# Substitutions in an antibody Fv against a bacterial PC4-like protein

An arginine on a strand just ahead of a glycine–serine loop marks this site on the target, a bacterial transcriptional coactivator p15 (PC4) C-terminal domain-containing protein. No binder was made or assayed; all structures and binding effects were computed.

Target: MANNKPTETLRDGSLKATIWKNDGEKGPFFSVSLTRIYTDAAGNYHDSDSFSGSELLRIAHLASRAYDRIADLRQAEANRPA

Starting Fv: VH: QVQLKESGPGLVAPSQSLSITCTVSGFSLTSNDVNWVRQPPGKGLEWLGMILSDDLKLYNSALKSRLSISKDNSKSQVFLKMNSLHTDDTARYYCAREDPDNTIYWGQGTTLTVSS VL: DIQMTQSPASLSASVGETVTITCRASGNVDNELAWYQQKQGKSPQLLVYYADKLEDGVPSRFSGSGSGTQYSLKINSLQPEDFGSYYCQHYVGFPRTFGGGTKLEIK

Here is the predicted structure of the unmutated complex.
Amino acid sequence: MANNKPTETLRDGSLKATIWKNDGEKGPFFSVSLTRIYTDAAGNYHDSDSFSGSELLRIAHLASRAYDRIADLRQAEANRPA
Amino acid sequence: QVQLKESGPGLVAPSQSLSITCTVSGFSLTSNDVNWVRQPPGKGLEWLGMILSDDLKLYNSALKSRLSISKDNSKSQVFLKMNSLHTDDTARYYCAREDPDNTIYWGQGTTLTVSS
Amino acid sequence: DIQMTQSPASLSASVGETVTITCRASGNVDNELAWYQQKQGKSPQLLVYYADKLEDGVPSRFSGSGSGTQYSLKINSLQPEDFGSYYCQHYVGFPRTFGGGTKLEIK
Repeated sequence: MANNKPTETLRDGSLKATIWKNDGEKGPFFSVSLTRIYTDAAGNYHDSDSFSGSELLRIAHLASRAYDRIADLRQAEANRPA
Repeated sequence: QVQLKESGPGLVAPSQSLSITCTVSGFSLTSNDVNWVRQPPGKGLEWLGMILSDDLKLYNSALKSRLSISKDNSKSQVFLKMNSLHTDDTARYYCAREDPDNTIYWGQGTTLTVSS
Repeated sequence: DIQMTQSPASLSASVGETVTITCRASGNVDNELAWYQQKQGKSPQLLVYYADKLEDGVPSRFSGSGSGTQYSLKINSLQPEDFGSYYCQHYVGFPRTFGGGTKLEIK
């Protein structure tokens, strides 16, 4: 009975990386969702998984930040008292 | 050193418009988001809206018809406008930085009194 | 819109006591919840983010916990400087919303 919950969200303006901690058979592992926030005409916000060409380098940087953050989270898990 | 300084008119008559400027230093508006929050005297905090580093603007749904947020990245300024003021809009108005790691730093706030 | 219900609205306690303030969200906020302290006449200050992470410089007697729709701020061994108002805020989505606040007064 595993629960999948976000552990952290990283942002670059409207661009967002959500880091999820998952319970796996070999211990916890992390996955990432990359999305872009936008608002519709009524002012409601939404997430999209589509990016313009001008956003691609910002998404690449955000993914790199998430990669580094996950390395830290893995180290913190390894250092937990048994 | 991160600083945010709010500057506004202090006293405004009902039905007029409010304009408040948040001048920031120690961080870039192209890499940080700015929130606007108000606090009526003796009451709690109410989120008004925010402008994201890439210019996306988001508003409190109850107030969005009266609010406008904009910024000038080169002057390190964020602007809050509110139309059709009521005496209920009397409050201390804050701007607050939200960096990409969700760290938040508040300005000291500026008081607006809406009175005849 | 997600609404935050904070309790109690006010609380009297003595130095050295442990107190807990709770915050209930009308929908899941996925641990994207912050706690702020506001001393009288001052701006709010961040205490806790991501529900349970302490901001740098915040004393370890503060701790946050919870998940989903239920969150708590615990203050162990109250000190004189801890009296003031406390607010929760979600940032899972928009609009951001604050709890109604808890005024912590010295007994």

Numbering is sequential along each chain. Each round was compared with the parent sequence, the best design up to that point.

## Round 1: heavy-chain L52S + D54V

According to the prediction, L52S + D54V made the binder far worse at holding the target. Leu52 had packed on the target's Gly13–Ser14 loop, while Asp54 had hydrogen-bonded to target Ser14 and formed a salt bridge with target Arg58. The variant could not be placed reliably, perhaps because serine offers less packing surface and valine lacks polar groups.

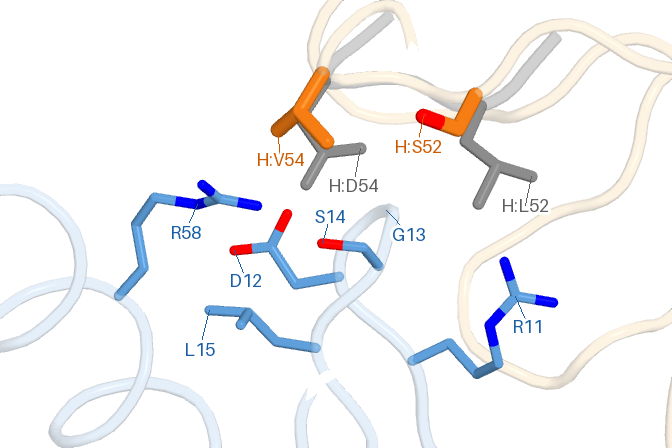
Heavy-chain L52S + D54V overlaid on the parent pose near target Gly13, Ser14 and Arg58, with old side chains gray, new ones orange and target residues blue. Here and below, any dashes link polar atoms that lie close in one sampled model; the text counts only contacts that most of the models share.

## Round 2: heavy-chain D54S + P100L

With D54S + P100L, predicted affinity worsened sharply, and the binding mode became uncertain. Serine can hydrogen-bond but cannot replace the charge facing target Arg58. Pro100 had only grazed the target, although its replacement may have loosened CDR-H3.

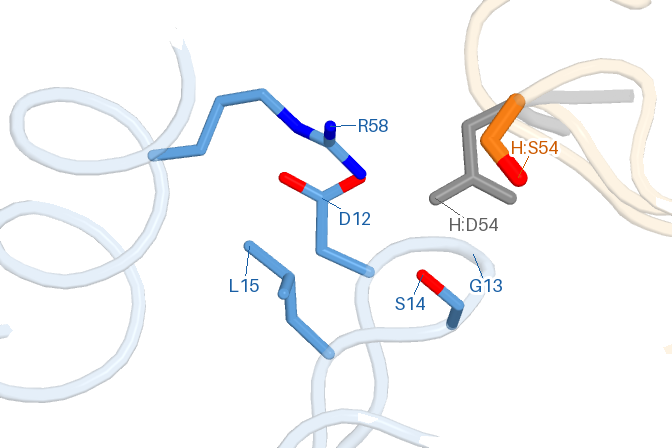
Heavy-chain D54S overlaid on the parent pose near target Ser14 and Arg58.

## Round 3: heavy-chain D54N + N102K

Modeling suggested that, upon D54N + N102K, the binder lost much of its affinity. No dependable complex emerged. Asparagine retains aspartate's shape without its charge, again implicating the salt bridge, but lysine also added positive charge where Asn102 had brushed target Thr9.

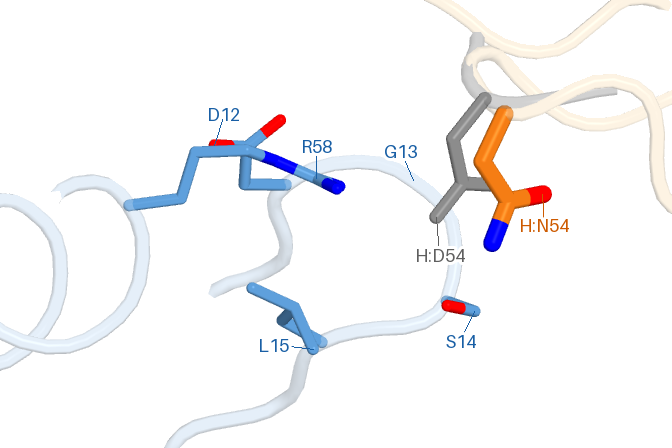
Heavy-chain D54N overlaid on the parent pose near target Ser14 and Arg58.

## Round 4: heavy-chain D33N + light-chain E32I

The D33N + E32I variant was modeled as a far weaker binder. Asp33 had paired with target Arg11, and Glu32 had hydrogen-bonded to target Thr9. Removing both carboxylates from this basic region may explain why no credible pose remained.

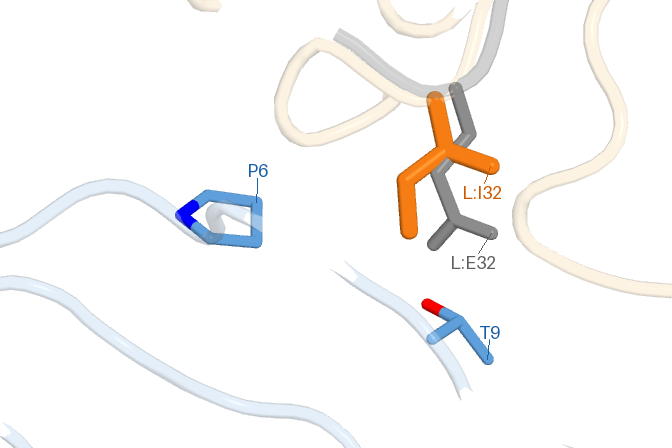
Light-chain E32I beside target Pro6 and Thr9.

## Round 5: heavy-chain L56Q + light-chain F94A

L56Q + F94A seemed to leave predicted affinity intact, and the parent sequence was retained. Gln56 only skimmed target Ser14 and Ile37, where leucine had packed; Ala94 kept target Tyr45 but lost Ile37. Heavy-chain Leu58 now packed on both Ile37 and Tyr45, possibly compensating. The heavy-chain Asp33 bridge to target Arg11 also disappeared, suggesting it was dispensable.

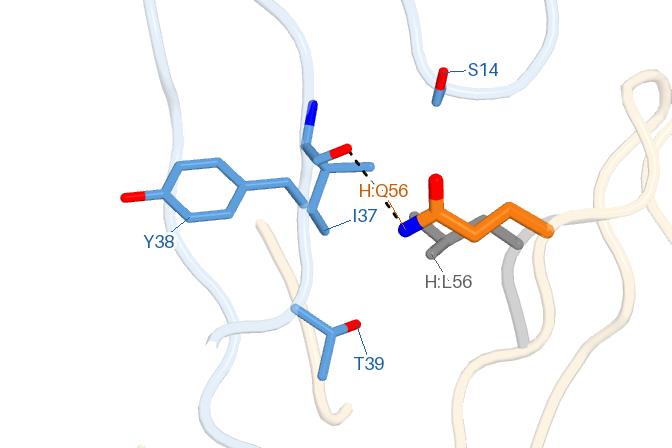
Heavy-chain L56Q beside target Ser14, Ile37 and Thr39.

## Round 6: heavy-chain D54T + light-chain E32L

Computed binding after D54T + E32L was much weaker, with no trustworthy placement. Threonine could not pair ionically with target Arg58, nor could leucine's side chain hydrogen-bond to target Thr9. Either loss could have been responsible.

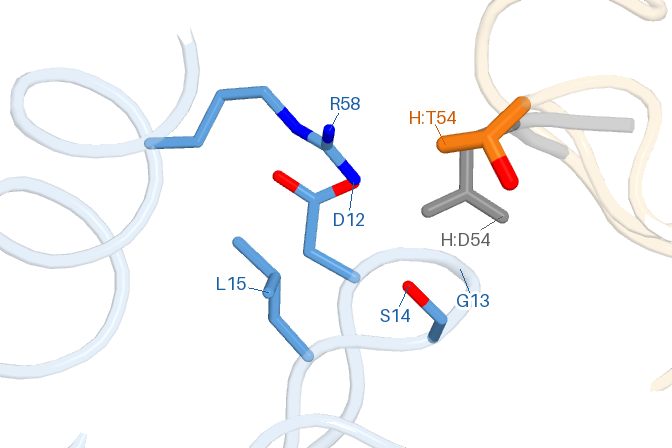
Heavy-chain D54T overlaid on the parent pose near target Ser14 and Arg58.

## Round 7: heavy-chain L56D + N102L

The model indicated that L56D + N102L greatly loosened the binder's hold, leaving its orientation unresolved. Glutamine had been tolerated at position 56, so charge beside hydrophobic target Ile37 was a plausible liability. Leucine also removed the polar amide near target Thr9.

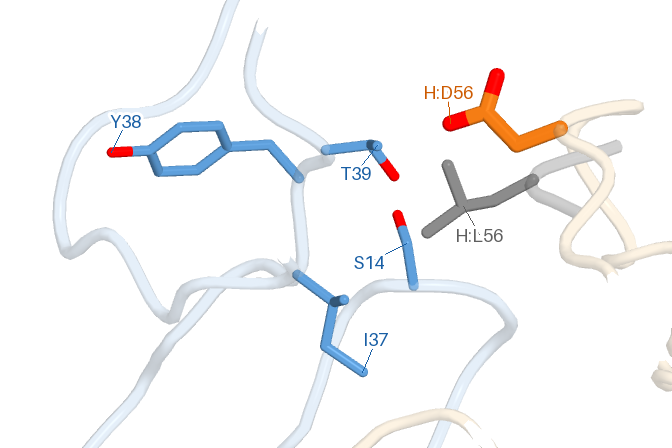
Heavy-chain L56D beside target Ser14 and Ile37.

## Round 8: heavy-chain L58A + light-chain V92H

With L58A + V92H, predicted affinity improved, and this variant became the parent sequence. Leu58 had scarcely reached target Thr39, whereas Ala58 packed on target Tyr45. Position 92 made no persistent contact before or after.

Heavy-chain Tyr59 gained a backbone hydrogen bond to target Tyr45, and heavy-chain Lys64 shifted its hydrogen bond from the backbone of target Ala42 to that of Gly43. Light-chain Glu32 replaced heavy-chain Asp33 as the salt-bridge partner of target Arg11. The smaller side chain may have allowed closer seating, though its effect was not isolated.

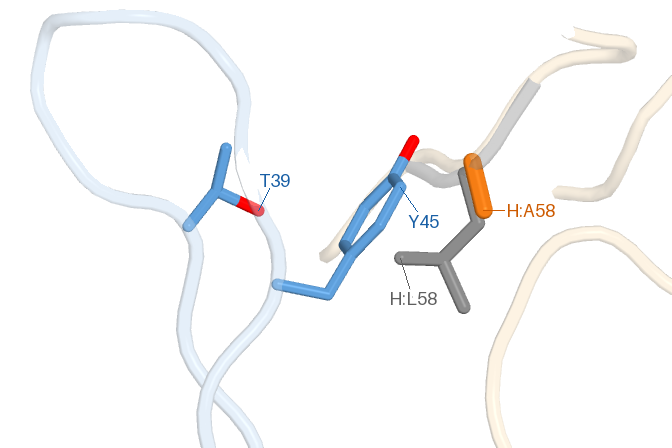
Heavy-chain L58A beside target Thr39 and Tyr45.

## Round 9: heavy-chain A58L + light-chain G93N

Upon A58L + G93N, the modeled binder lost affinity. Leu58 still packed on target Tyr45, and position 93 remained without steady contacts. Heavy-chain Asp33 regained target Arg11, but heavy-chain Lys64, Pro100 and Asp101 lost polar links to target Gly43, Arg11 and Arg65, respectively, suggesting a shifted fit.

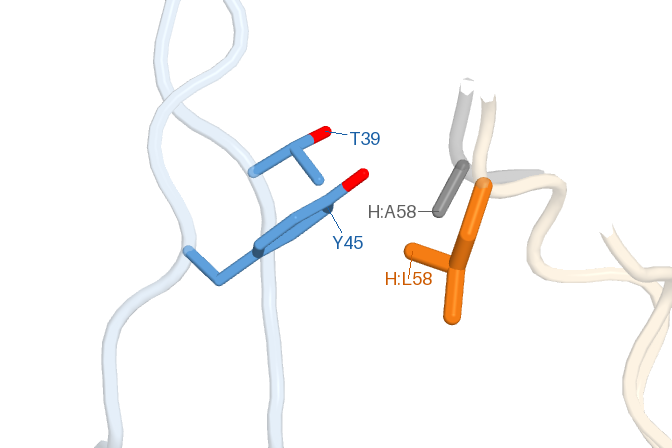
Heavy-chain A58L beside target Thr39 and Tyr45.

## Round 10: heavy-chain P100D + light-chain Y50Q

The P100D + Y50Q variant appeared no different in predicted binding and was not retained. Asp100 gained a salt bridge to target Arg65 but lost proline's backbone hydrogen bond with target Arg11. Gln50 traded tyrosine's broad packing along target Pro6–Thr9 for Glu8 packing and hydrogen bonds to Thr9. Gains and losses may have canceled.

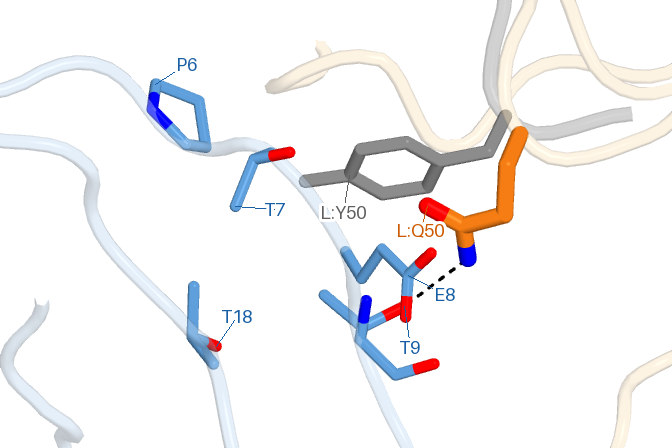
Light-chain Y50Q beside target Pro6–Thr9.

## Round 11: heavy-chain A58L + light-chain V29I

A58L + V29I seemed to diminish computed affinity. Leu58 gave up packing on target Tyr45, and position 29 had no stable contact in either form. Heavy-chain Lys64 again lost target Gly43. Light-chain Glu32 lost salt bridges to target Arg11 and Lys16, while heavy-chain Asp33 and Glu98 took up Arg11. Two declines with different accompanying substitutions pointed to alanine as preferable at position 58.

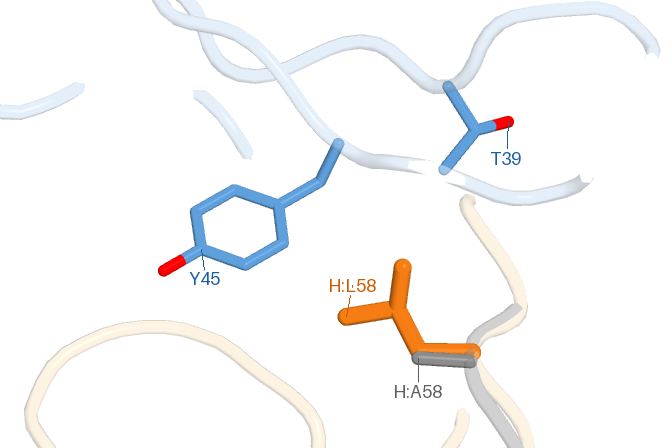
Heavy-chain A58L near target Thr39 and Tyr45.

## Round 12: heavy-chain L52Y + K57G

Predicted binding after L52Y + K57G was far weaker, and the complex was poorly defined. Tyrosine may have been too bulky for leucine's place against target Gly13 and Ser14. Lys57 had lain only loosely against target Thr39 and Tyr45, but glycine could have destabilized CDR-H2.

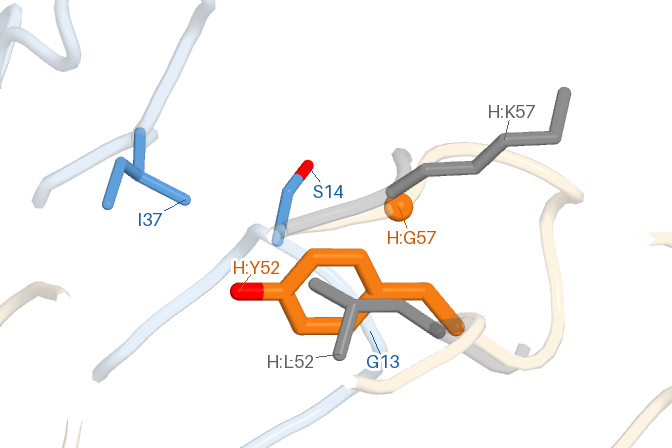
Heavy-chain L52Y + K57G overlaid on the parent pose near target Gly13, Ser14 and Ile37.

## Round 13: heavy-chain D101Y + N102G

According to the prediction, D101Y + N102G left the binder's hold about the same, so the parent sequence stood. Tyr101 exchanged a salt bridge with target Arg65 for packing on target Leu10. Gly102 lost asparagine's hydrogen bonds to target Thr9 and Arg11. The new packing may have offset these losses.

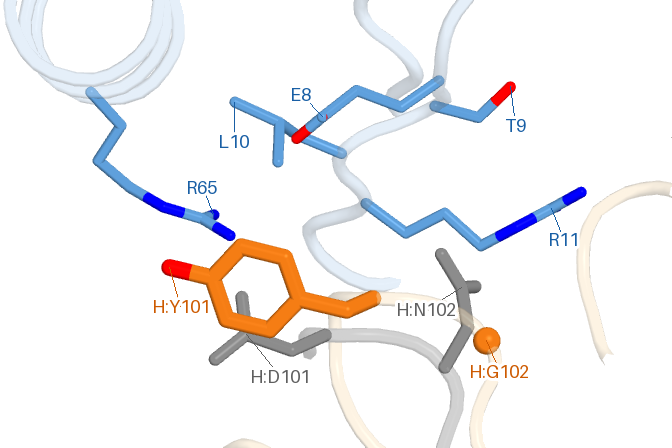
Heavy-chain D101Y + N102G beside target Thr9, Leu10, Arg11 and Arg65.

## Round 14: heavy-chain L52I + light-chain N31K

With L52I + N31K, expected affinity fell steeply, and no convincing pose was obtained. Isoleucine branches nearer the backbone than leucine and may have fitted target Gly13–Ser14 poorly. Lysine added charge where Asn31 had lightly met target Pro6, so the cause remained ambiguous.

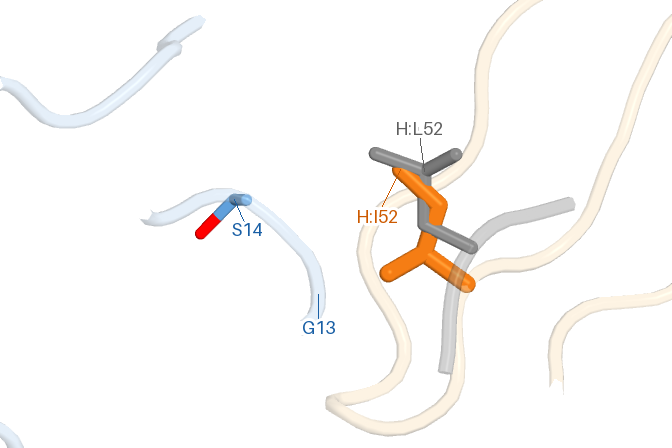
Heavy-chain L52I beside target Gly13 and Ser14.

## Round 15: heavy-chain L52P + light-chain Y50N

Modeling suggested a large loss of affinity upon L52P + Y50N, with the binder's position left in doubt. Proline may have distorted CDR-H2 against target Gly13–Ser14. Asparagine, shorter than the tolerated glutamine, probably could not replace tyrosine's coverage of target Pro6–Thr9.

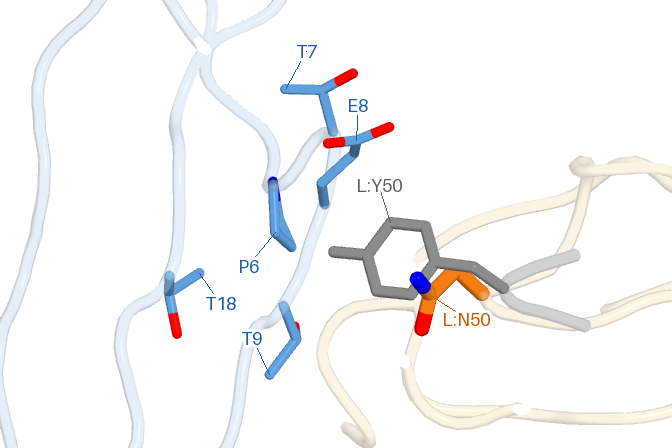
Light-chain Y50N beside target Pro6–Thr9.

## Round 16: heavy-chain P100Q + light-chain Y50F

The P100Q + Y50F variant was modeled as a stronger binder and became the parent sequence. Gln100 preserved the backbone hydrogen bond with target Arg11, added packing on Arg11 and Arg65, and hydrogen-bonded to Arg65 through its side chain. Phe50 maintained packing along target Pro6–Thr9, suggesting the hydroxyl was unnecessary. Heavy-chain Asn102 also gained a hydrogen bond to target Thr9. Neither substitution was examined alone.

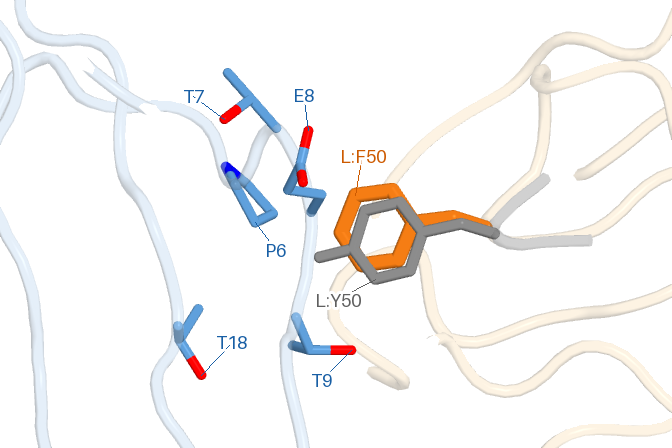
Light-chain Y50F beside target Pro6–Thr9.

## Round 17: heavy-chain K57T + light-chain F50V

K57T + F50V seemed to diminish predicted affinity severely. Val50 packed only on target Glu8, while position 57 remained peripheral. Heavy-chain Asn102 and light-chain Lys53 lost hydrogen bonds to target Thr9 and the Thr7 backbone, respectively. Reduced coverage of this strand was the likelier cause.

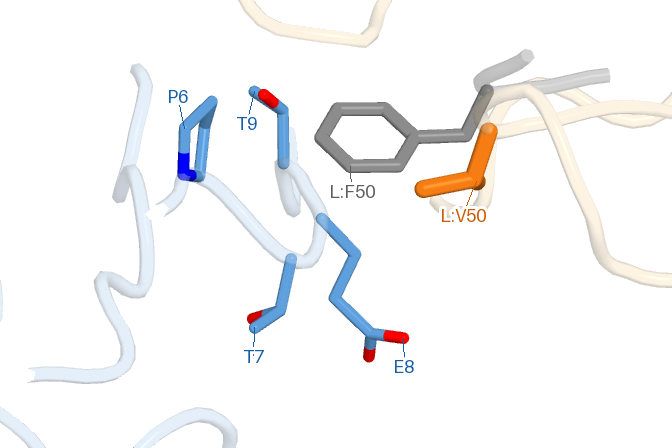
Light-chain F50V beside target Pro6–Thr9.

## Final design and requirements of the site

The best design came from round 16 and carried heavy-chain L58A + P100Q and light-chain Y50F + V92H. It was predicted to bind far better than the starting Fv, with a confidently modeled interface.

Final Fv: VH: QVQLKESGPGLVAPSQSLSITCTVSGFSLTSNDVNWVRQPPGKGLEWLGMILSDDLKAYNSALKSRLSISKDNSKSQVFLKMNSLHTDDTARYYCAREDQDNTIYWGQGTTLTVSS VL: DIQMTQSPASLSASVGETVTITCRASGNVDNELAWYQQKQGKSPQLLVYFADKLEDGVPSRFSGSGSGTQYSLKINSLQPEDFGSYYCQHYHGFPRTFGGGTKLEIK

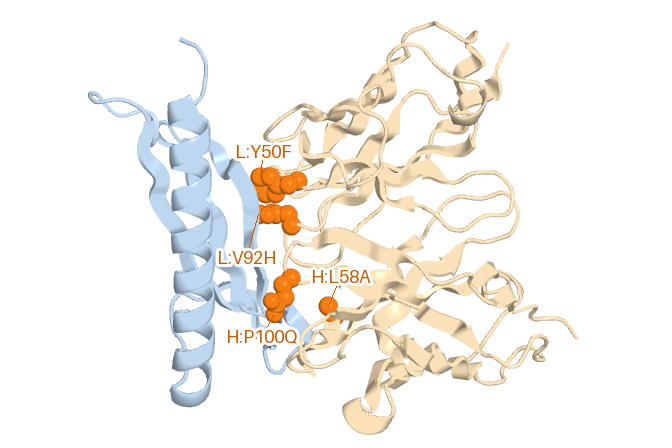
The final complex, with target pale blue, binder pale orange and side chains differing from the start as orange spheres.

The predictions favored heavy-chain Leu52 against target Gly13–Ser14 and a carboxylate at heavy-chain 54 for target Ser14 and Arg58. Every variant altering either fared far worse, although each carried a second substitution.

They also favored a small residue at heavy-chain 58 beside target Tyr45, glutamine at heavy-chain 100 between target Arg11 and Arg65, acidic light-chain Glu32 for target Arg11 and Lys16, and an aromatic ring at light-chain 50 along target Pro6–Thr9. Heavy-chain 101 and 102 and light-chain 94 tolerated some change.

The models argued against neutralizing heavy-chain Asp54, reshaping heavy-chain Leu52, placing aspartate at heavy-chain 56 or leucine at 58, making light-chain 32 hydrophobic, or using a short side chain at light-chain 50.